# Nanobody substitutions against a Lupinus cupin protein

The target is the (S)-ureidoglycine aminohydrolase cupin domain-containing protein from Lupinus, possibly a single domain of it.

Target sequence: MTISEINGVMIETQPPQSKLEMVGIKNWGVWESAPVKFTKTFTQAQVTAYIVEGKFNFTVEGNAETIELGVGDMANFPIDSIVTFDIIQPLKIRYLVEN

Starting nanobody, numbered sequentially along the chain: QVQLQESGGGLVQAGGSLRLSCAASGTTSGIDVMGWYRQAPGKERELVAGITSGGRTNYADSVKSRFTISRDNAKNTVYLQMNSLKPEDTAVYYCAAHGNYGFSRPYWGQGTQVTVSS

Predicted structure:
């Protein structure tokens, strides 16, 4: 279980089930995607994502490091972050949008 | 290094109210979400309610509309207002807390007994 930060993007690997229950993960949105590479700018809201299926790599603008996340990992993408995602397996996430 | 202390449990008649408190002490700056679980005899521990540092709440369906969770971030204290209590609410109530992006491990209190008589 590891928590780290890259240019404001917060990463928590394998948060425990009690944390997921307490934040209400079952009520979060669902988003799915086939493998694809794209860049997203988080202009109006931060987004927290929890990976249910698949995996992706991401790179945050201003940092060369590529981070891979898979099933059971969580990340928070803050407002004004610019993130390039490379979805490498069919992905399903639970997500929460906050401002 | 976080300690959680529950208070406010007790015996109450059905239809009554209780307010639980849970104060966190120690290295509290990293606490993100706090909440309550309960465990009745012979049953698994179950979520009752959670609240984030930003104030977003989540409730078990069985307590929605009757229980209200609230939080005082300055005091690192979470409260559970329990109204319209039923005998089925009888359980040991445990405070729980999780850190944000520094520690993921849960912290648990020792529990406080709530007994609802008919």
């Amino acid at each position: 279980m590891t928590i780290s930060e890259i240019n404001g993007v917060m990463i928590e690997t394998q948060p425990p089930q009690s944390k997921l229950e307490m934040v209400g993960i079952k009520n979060w949105g669902v988003w799915e995607s086939a493998p694809v590479k794209f860049t997203k700018t988080f202009t109006q809201a931060q987004v927290t994502a929890y990976i249910v299926e698949g995996k992706f790599n991401f790179t945050v603008e201003g940092n060369a490091e590529t981070i891979e996340l898979g099933v059971g990992d969580m990340a928070n993408f803050p407002i004004d972050s610019i993130v390039t995602f490379d979805i490498i397996q069919p992905l399903k996430i639970r997500y929460l949008v906050e401002n | 290094q976080v300690q959680l202390q529950e208070s406010g449990g007790g015996l109450v008649q059905a239809g009554g109210s209780l307010r639980l408190s849970c104060a966190a002490s120690g290295t509290t700056s990293g606490i993100d979400v706090m909440g309550w679980y309960r465990q009745a005899p012979g049953k698994e521990r179950e979520l009752v309610a959670g609240i984030t540092s930003g104030g977003r709440t989540n409730y078990a369906d069985s307590v929605k509309s009757r229980f209200t969770i609230s939080r005082d971030n300055a005091k690192n204290t979470v409260y559970l207002q329990m109204n319209s209590l039923k005998p089925e609410d009888t359980a040991v109530y445990y405070c729980a807390a999780h850190g944000n992006y520094g520690f993921s491990r849960p912290y648990w209190g020792q529990g406080t007994q709530v007994t609802v008589s008919s």

All structures and binding effects described here are computed predictions, and none is an experimental finding.

## The binder's loops and the target's helical patch

What are Gly50→Asp and Tyr101→Arg together likely to do to binding? Likely diminish it greatly. In the starting design, our baseline, CDR2's Gly50 grazes target Met22 and CDR3's Tyr101 rests against target Met10. The variant cannot be placed reliably on the target. Both substitutions put charge beside a nonpolar side chain, but their effects cannot be separated.

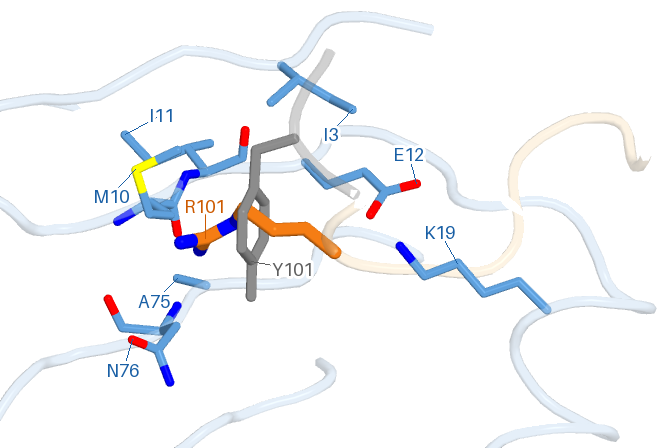
Tyr101→Arg laid onto the earlier pose near target Met10, Glu12 and Lys19, with the old side chain gray, the new one orange and target residues blue. Throughout, dashed lines are the polar contacts of just the one model drawn; only those that persist from model to model count as bonds in the text.

Would you expect Ser104→Trp to loosen the binder's hold? Yes, it is predicted to loosen. This CDR3 serine lies lightly against target Glu12 and Pro16, whereas tryptophan leans on target Met1. The ring may be too bulky for the serine's spot.

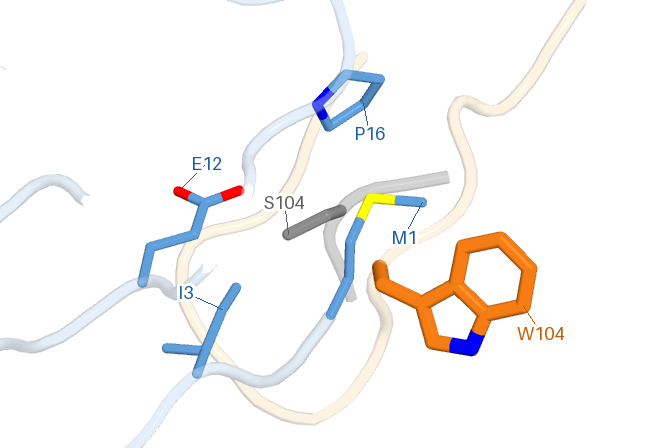
Ser104→Trp with target Met1, Ile3, Glu12 and Pro16.

True or false: compared with the baseline, Gly35→Trp changes binding very little. False; predicted binding deteriorates sharply. Gly35 in CDR1 just reaches target Met22, and with tryptophan no dependable complex emerges. The absence of a side chain probably leaves room that the methionine needs.

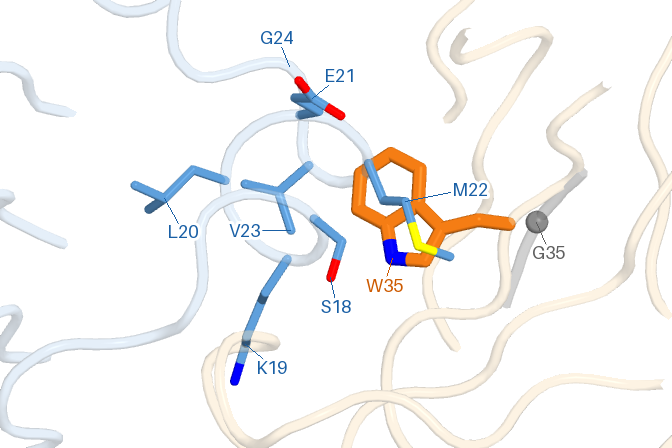
Gly35→Trp laid onto the earlier pose beside target Ser18 to Gly24.

How are Gly102→Tyr and Ser104→Met, both in CDR3, likely to affect binding? They likely diminish it. Tyrosine replaces a faint contact with target Ile3 by packing against target Met1 and Thr2. Methionine gives up the serine's light touch on target Glu12 and Pro16 and finds no lasting partner. Either substitution could be responsible.

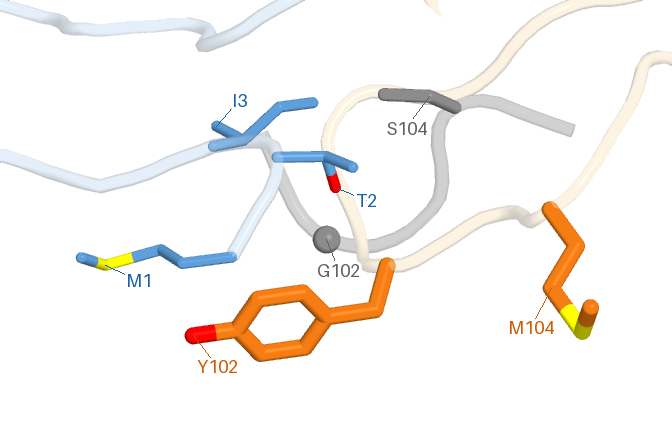
Gly102→Tyr and Ser104→Met with target Met1, Thr2 and Ile3, the old binder laid onto the new pose.

Would you expect Ala96→Met to loosen the hold? Yes, the modelled hold loosens greatly. Both side chains, at the base of CDR3, meet target Met22. With methionine, however, binder Val33 loses target Val23, and binder Tyr37 loses its hydrogen bond to the target's Ser18 backbone. The longer side chain seems to push its neighbours off the helical patch.

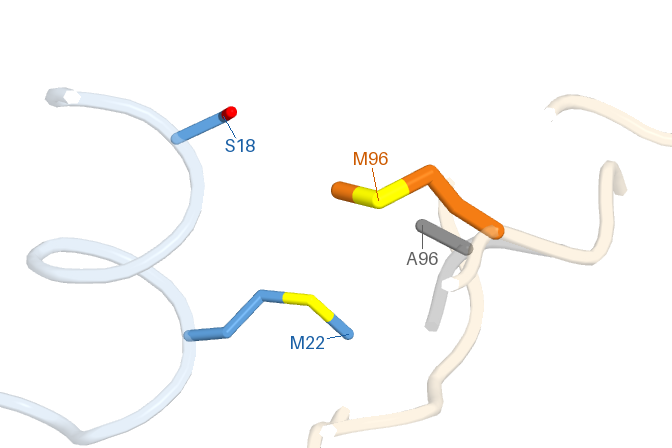
Ala96→Met with target Ser18 and Met22.

True or false: Gly35→Ala leaves binding much as it is in the baseline. False; computed binding deteriorates severely. Where glycine grazes target Met22, one added methyl group leaves the binder without a well-defined placement. The space here appears too tight even for alanine.

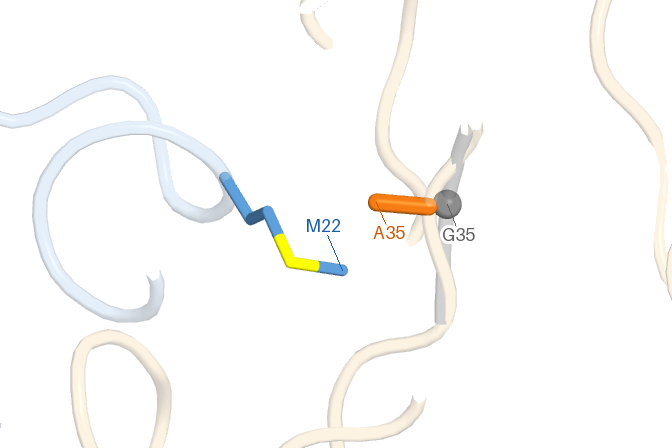
Gly35→Ala laid onto the earlier pose beside target Met22.

What is Gly99→Lys likely to do to binding? Likely diminish it greatly. The backbone of this CDR3 glycine hydrogen-bonds to target Lys19, while the lysine variant settles into no convincing arrangement. Repulsion between the two lysines is a plausible cause.

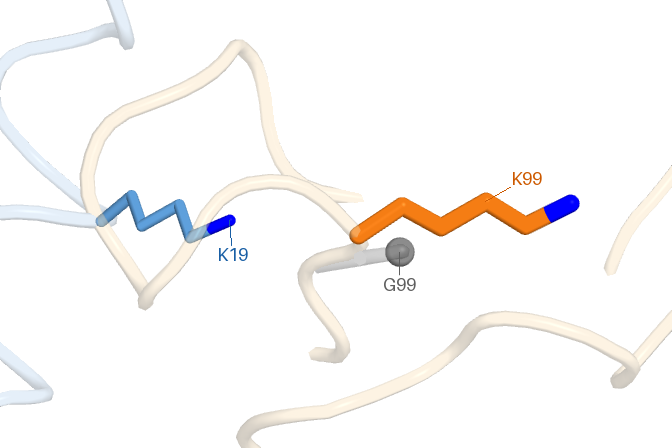
Gly99→Lys laid onto the earlier pose beside target Lys19.

Would you expect Asn58→Tyr to weaken the binder's grip? Yes, the predicted grip weakens. On the target, this CDR2 asparagine hydrogen-bonds to Asn27 and the Glu21 backbone and nestles against Gly24. The tyrosine variant binds in a different orientation, with its ring against target Ser18, Lys19 and Met22. A compact amide, able to donate and accept hydrogen bonds, probably helps fix the original position.

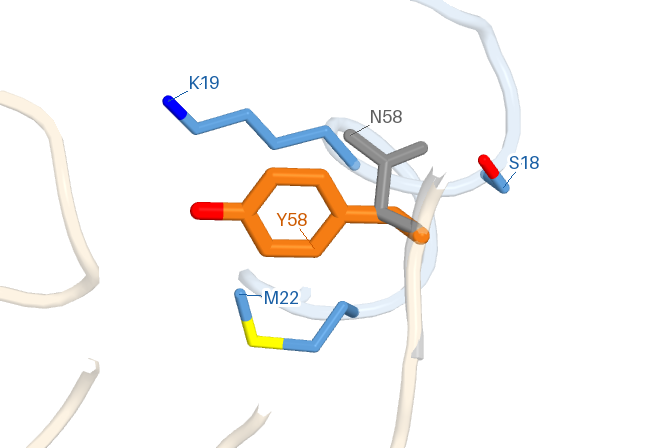
Asn58→Tyr with target Ser18, Lys19 and Met22, the old binder laid onto the new pose.

## The target's strands and N-terminus

True or false: Asn100→Trp changes binding very little. True, according to the prediction. In CDR3, asparagine only brushes target Ile3 and Lys19, while tryptophan spreads over Ile3, Met10, Ile11, Glu12, Met74 and Asn76. Binder Thr52 gains a hydrogen bond to target Glu98, but binder Arg56 loses its salt bridge there, and Gly99 its bond to target Lys19. Gains and losses seem to cancel, and the starting design remains the baseline.

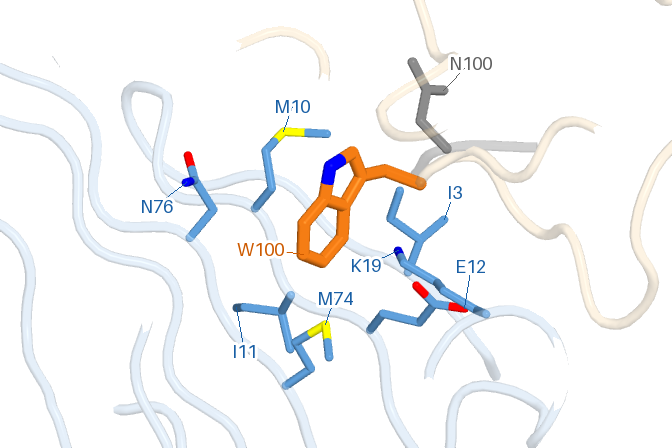
Asn100→Trp with target Ile3, Met10, Ile11, Glu12, Met74 and Asn76.

What is Tyr101→Lys likely to do to binding? Likely enhance it. Lysine gives up the tyrosine's packing against target Met10 and only skims target Ile3. The gains come further along CDR3: Gly102 and Ser104 form backbone-to-backbone hydrogen bonds with target Ile3 and Met1 respectively, and Ser104 also rests against Ile3. Removing the ring may free the loop to pair with the target's N-terminus. This design becomes the baseline.

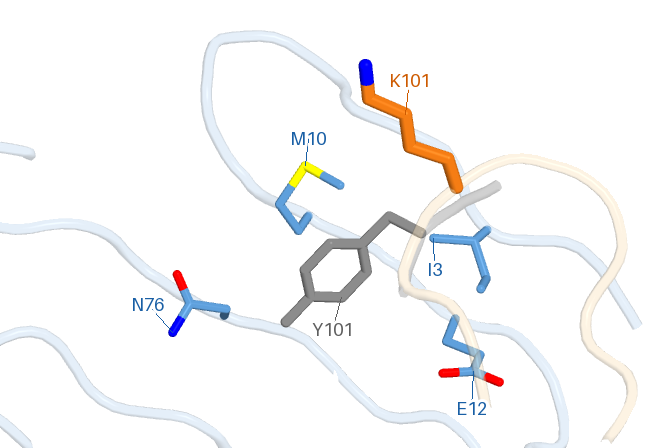
Tyr101→Lys with target Ile3, Met10, Glu12 and Asn76.

Would you expect Arg56→Tyr to loosen the hold? No, it is predicted to tighten it. In the baseline, this CDR2 arginine hydrogen-bonds to the target's Val23 backbone and lies against Leu96. Tyrosine keeps Leu96 and adds target Trp28, while binder Thr52 gains a hydrogen bond to target Glu98. An aromatic ring probably suits this hydrophobic patch better than a charged group does. Tyr56 joins Lys101 in the baseline.

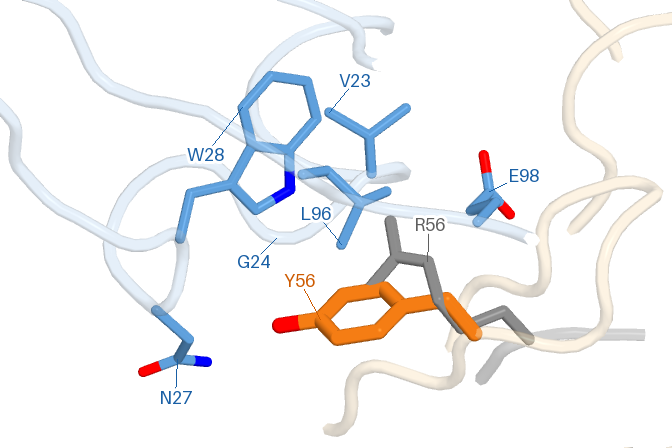
Arg56→Tyr with target Val23, Trp28, Leu96 and Glu98.

## Along CDR3 and the neighbouring loops

True or false: compared with the baseline, Asn100→Tyr hardly alters binding. False; modelled binding deteriorates. Tyrosine turns a light touch on target Ile3 and Met10 into firm contact with Met10. But binder Gly102 and Ser104 lose their backbone bonds to the target's N-terminus, and Ser104 leaves target Ile3. As with tryptophan, a ring here appears to gain contact at the expense of bonds elsewhere.

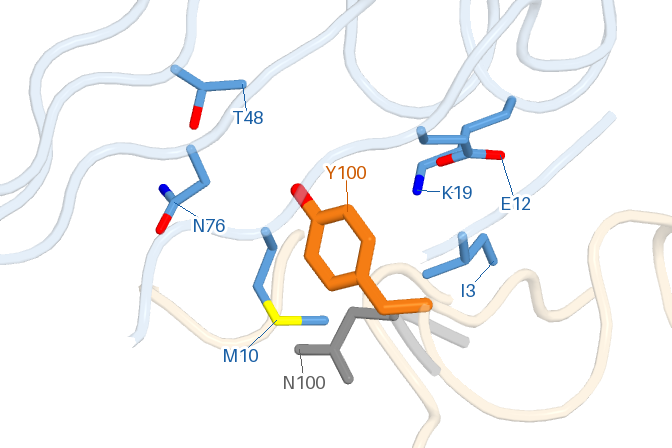
Asn100→Tyr with target Ile3, Met10, Glu12 and Lys19.

What is Ala96→Pro likely to do to binding? Likely diminish it. Proline still meets target Met22, but the backbone bonds from binder Gly102 and Ser104 disappear, as does Ser104's packing against target Met1. Proline restricts the backbone and lacks an amide hydrogen, so it may redirect CDR3 from its base.

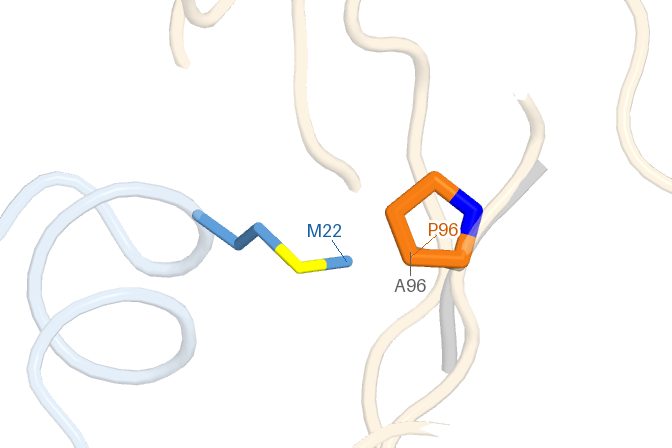
Ala96→Pro with target Met22.

Would you expect Gly54→Phe with Gly102→Phe to loosen the hold? Yes, the computed hold loosens. In CDR2, Phe54 covers target Gln46, Glu98 and Asn99, where glycine only approached Glu98. Phe102 merely grazes target Ile3, losing the glycine's backbone bond. Binder Ser104 also loses its bond to target Met1, although Gly99 regains one to target Lys19. The broken N-terminal pairing may outweigh the added packing, but neither substitution is tested alone.

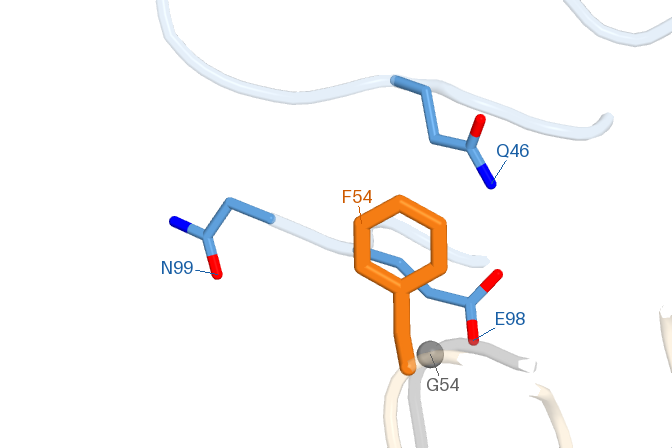
Gly54→Phe with target Gln46, Glu98 and Asn99.

True or false: Gly35→Ala with Phe103→Leu changes binding very little. False; predicted binding deteriorates. Ala35 presses against target Met22, while Leu103 in CDR3 loses the phenylalanine's slight contact with target Met1 and Ile3. Binder Leu47 comes off Met22, Asn58 loses its hydrogen bonds, and Asp32 nears the like-charged target Glu12. New contacts from binder Tyr37 to target Glu21 and from Gly99 to target Lys19 apparently do not compensate. Crowding around Met22 would fit the earlier alanine result, though the leucine may contribute too.

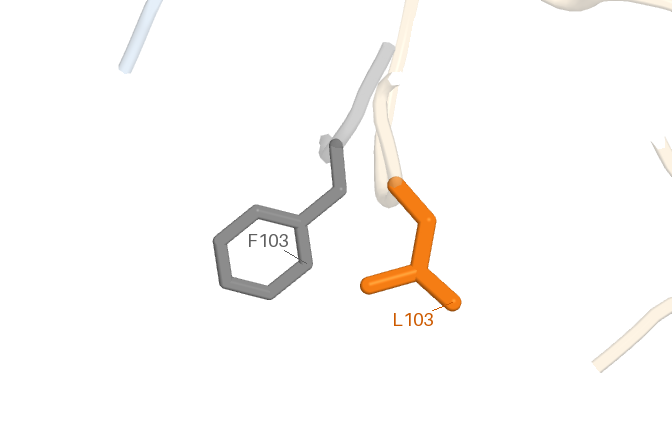
Phe103→Leu, the old binder laid onto the new pose, with no target residue near enough to draw.

What is Gly99→Ser likely to do to binding? Likely next to nothing. Glycine now only skims target Ile3 and Lys19, and serine skims just Ile3. Binder Gly102 and Ser104 lose their backbone bonds, and Asp32 approaches target Glu12. The contacts do not explain why these changes cost so little. The baseline keeps glycine.

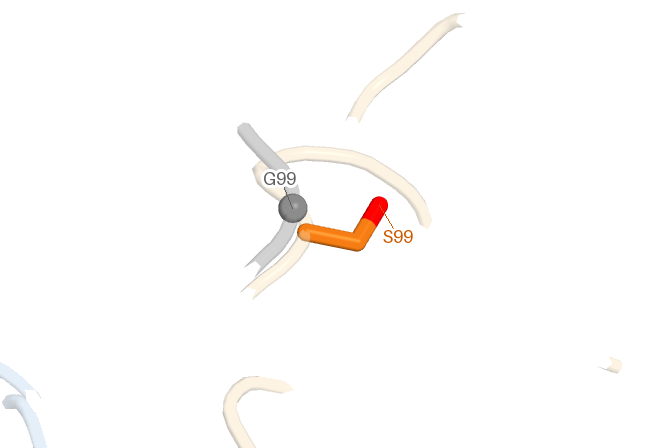
Gly99→Ser, with no target residue near enough to draw.

Would you expect Gly99→Leu with Ser104→Asp to loosen the hold? No, the modelled hold tightens. Leu99 only brushes target Ile3. Asp104 keeps the serine's backbone bond to target Met1 and its packing against Ile3 and Glu12, trades packing on Met1 and Thr2 for Pro16, and forms a salt bridge with target Lys19. The serine's hydrogen bond to Glu12 gives way to a pairing of like charges. Binder Phe103 settles against Met1, while His98 leaves Pro16. The salt bridge is a plausible source of the gain, but the leucine's share is unknown. Both substitutions enter the baseline.

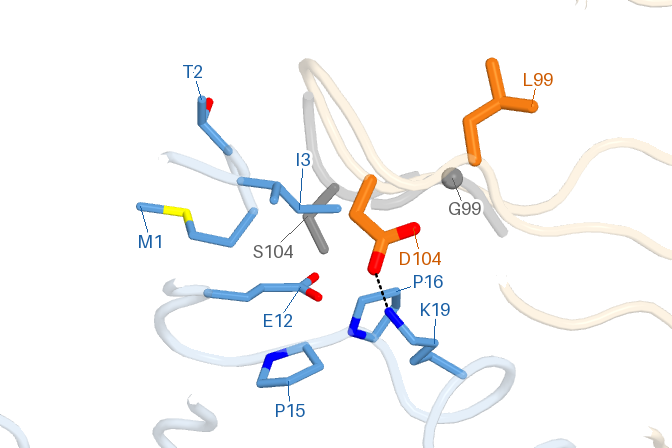
Ser104→Asp and Gly99→Leu with target Met1, Ile3, Glu12, Pro16 and Lys19.

True or false: compared with the baseline, Phe103→Leu alone changes binding very little. False; predicted binding deteriorates. Phenylalanine lies against target Met1, which leucine hardly reaches. Binder Asp104 picks up packing there, but both it and Gly102 lose their backbone bonds. Binder His98 also leaves target Met22, and Asp32 nears target Glu12. The ring may steady CDR3 along the N-terminus.

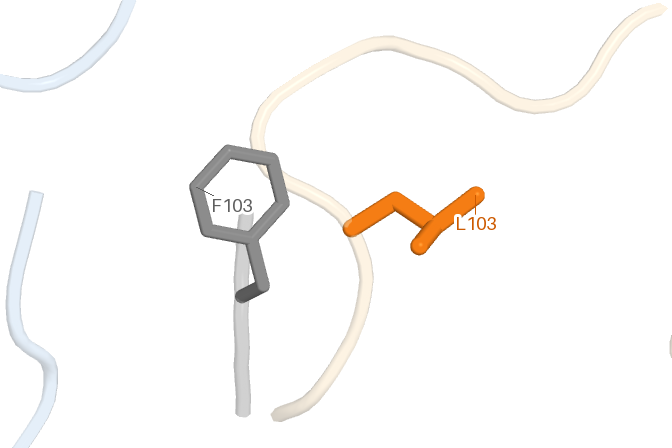
Phe103→Leu, the old binder laid onto the new pose, with no target residue close enough to show.

## What the target asks of a binder

The best design carries Arg56→Tyr, Gly99→Leu, Tyr101→Lys and Ser104→Asp. It is predicted to bind far better than the starting design, through a confidently modelled interface.

Its sequence: QVQLQESGGGLVQAGGSLRLSCAASGTTSGIDVMGWYRQAPGKERELVAGITSGGYTNYADSVKSRFTISRDNAKNTVYLQMNSLKPEDTAVYYCAAHLNKGFDRPYWGQGTQVTVSS

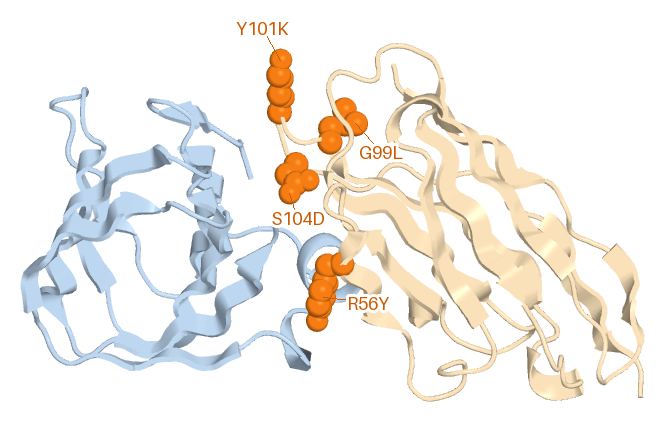
The whole final complex, with the target pale blue, the binder pale orange and the side chains that differ from the start as orange spheres.

The predictions favor a close fit around target Met22, which is surrounded by binder Val33, Tyr37, Leu47, Ala96 and His98. Keep glycine at binder position 35 and alanine at 96. Hydrogen bonds appear to orient this core: binder Tyr37 to target Glu21, His98 to Ser18 and the Lys19 backbone, and Asn58 to Asn27 and the Glu21 backbone.

In CDR2, they favor an aromatic side chain at 56 against target Trp28 and Leu96, with Thr52 bonding to target Glu98. In CDR3, they favor backbone pairing with target Ile3 and Met1 through Gly102 and Asp104, supported by phenylalanine at 103 and lysine rather than tyrosine at 101. Target Lys19 takes acidic partners, binder Asp32 and Asp104, although the latter is tested only together with Leu99.

The predictions argue against lysine at binder position 99, tyrosine at 58, proline at 96 and bulk at 35, 96 or 104. Rings at 100 bring no net gain, and those at 54 and 102 appear only in paired substitutions that fare worse. Added side-chain contact seems to pay only when the existing fit survives it.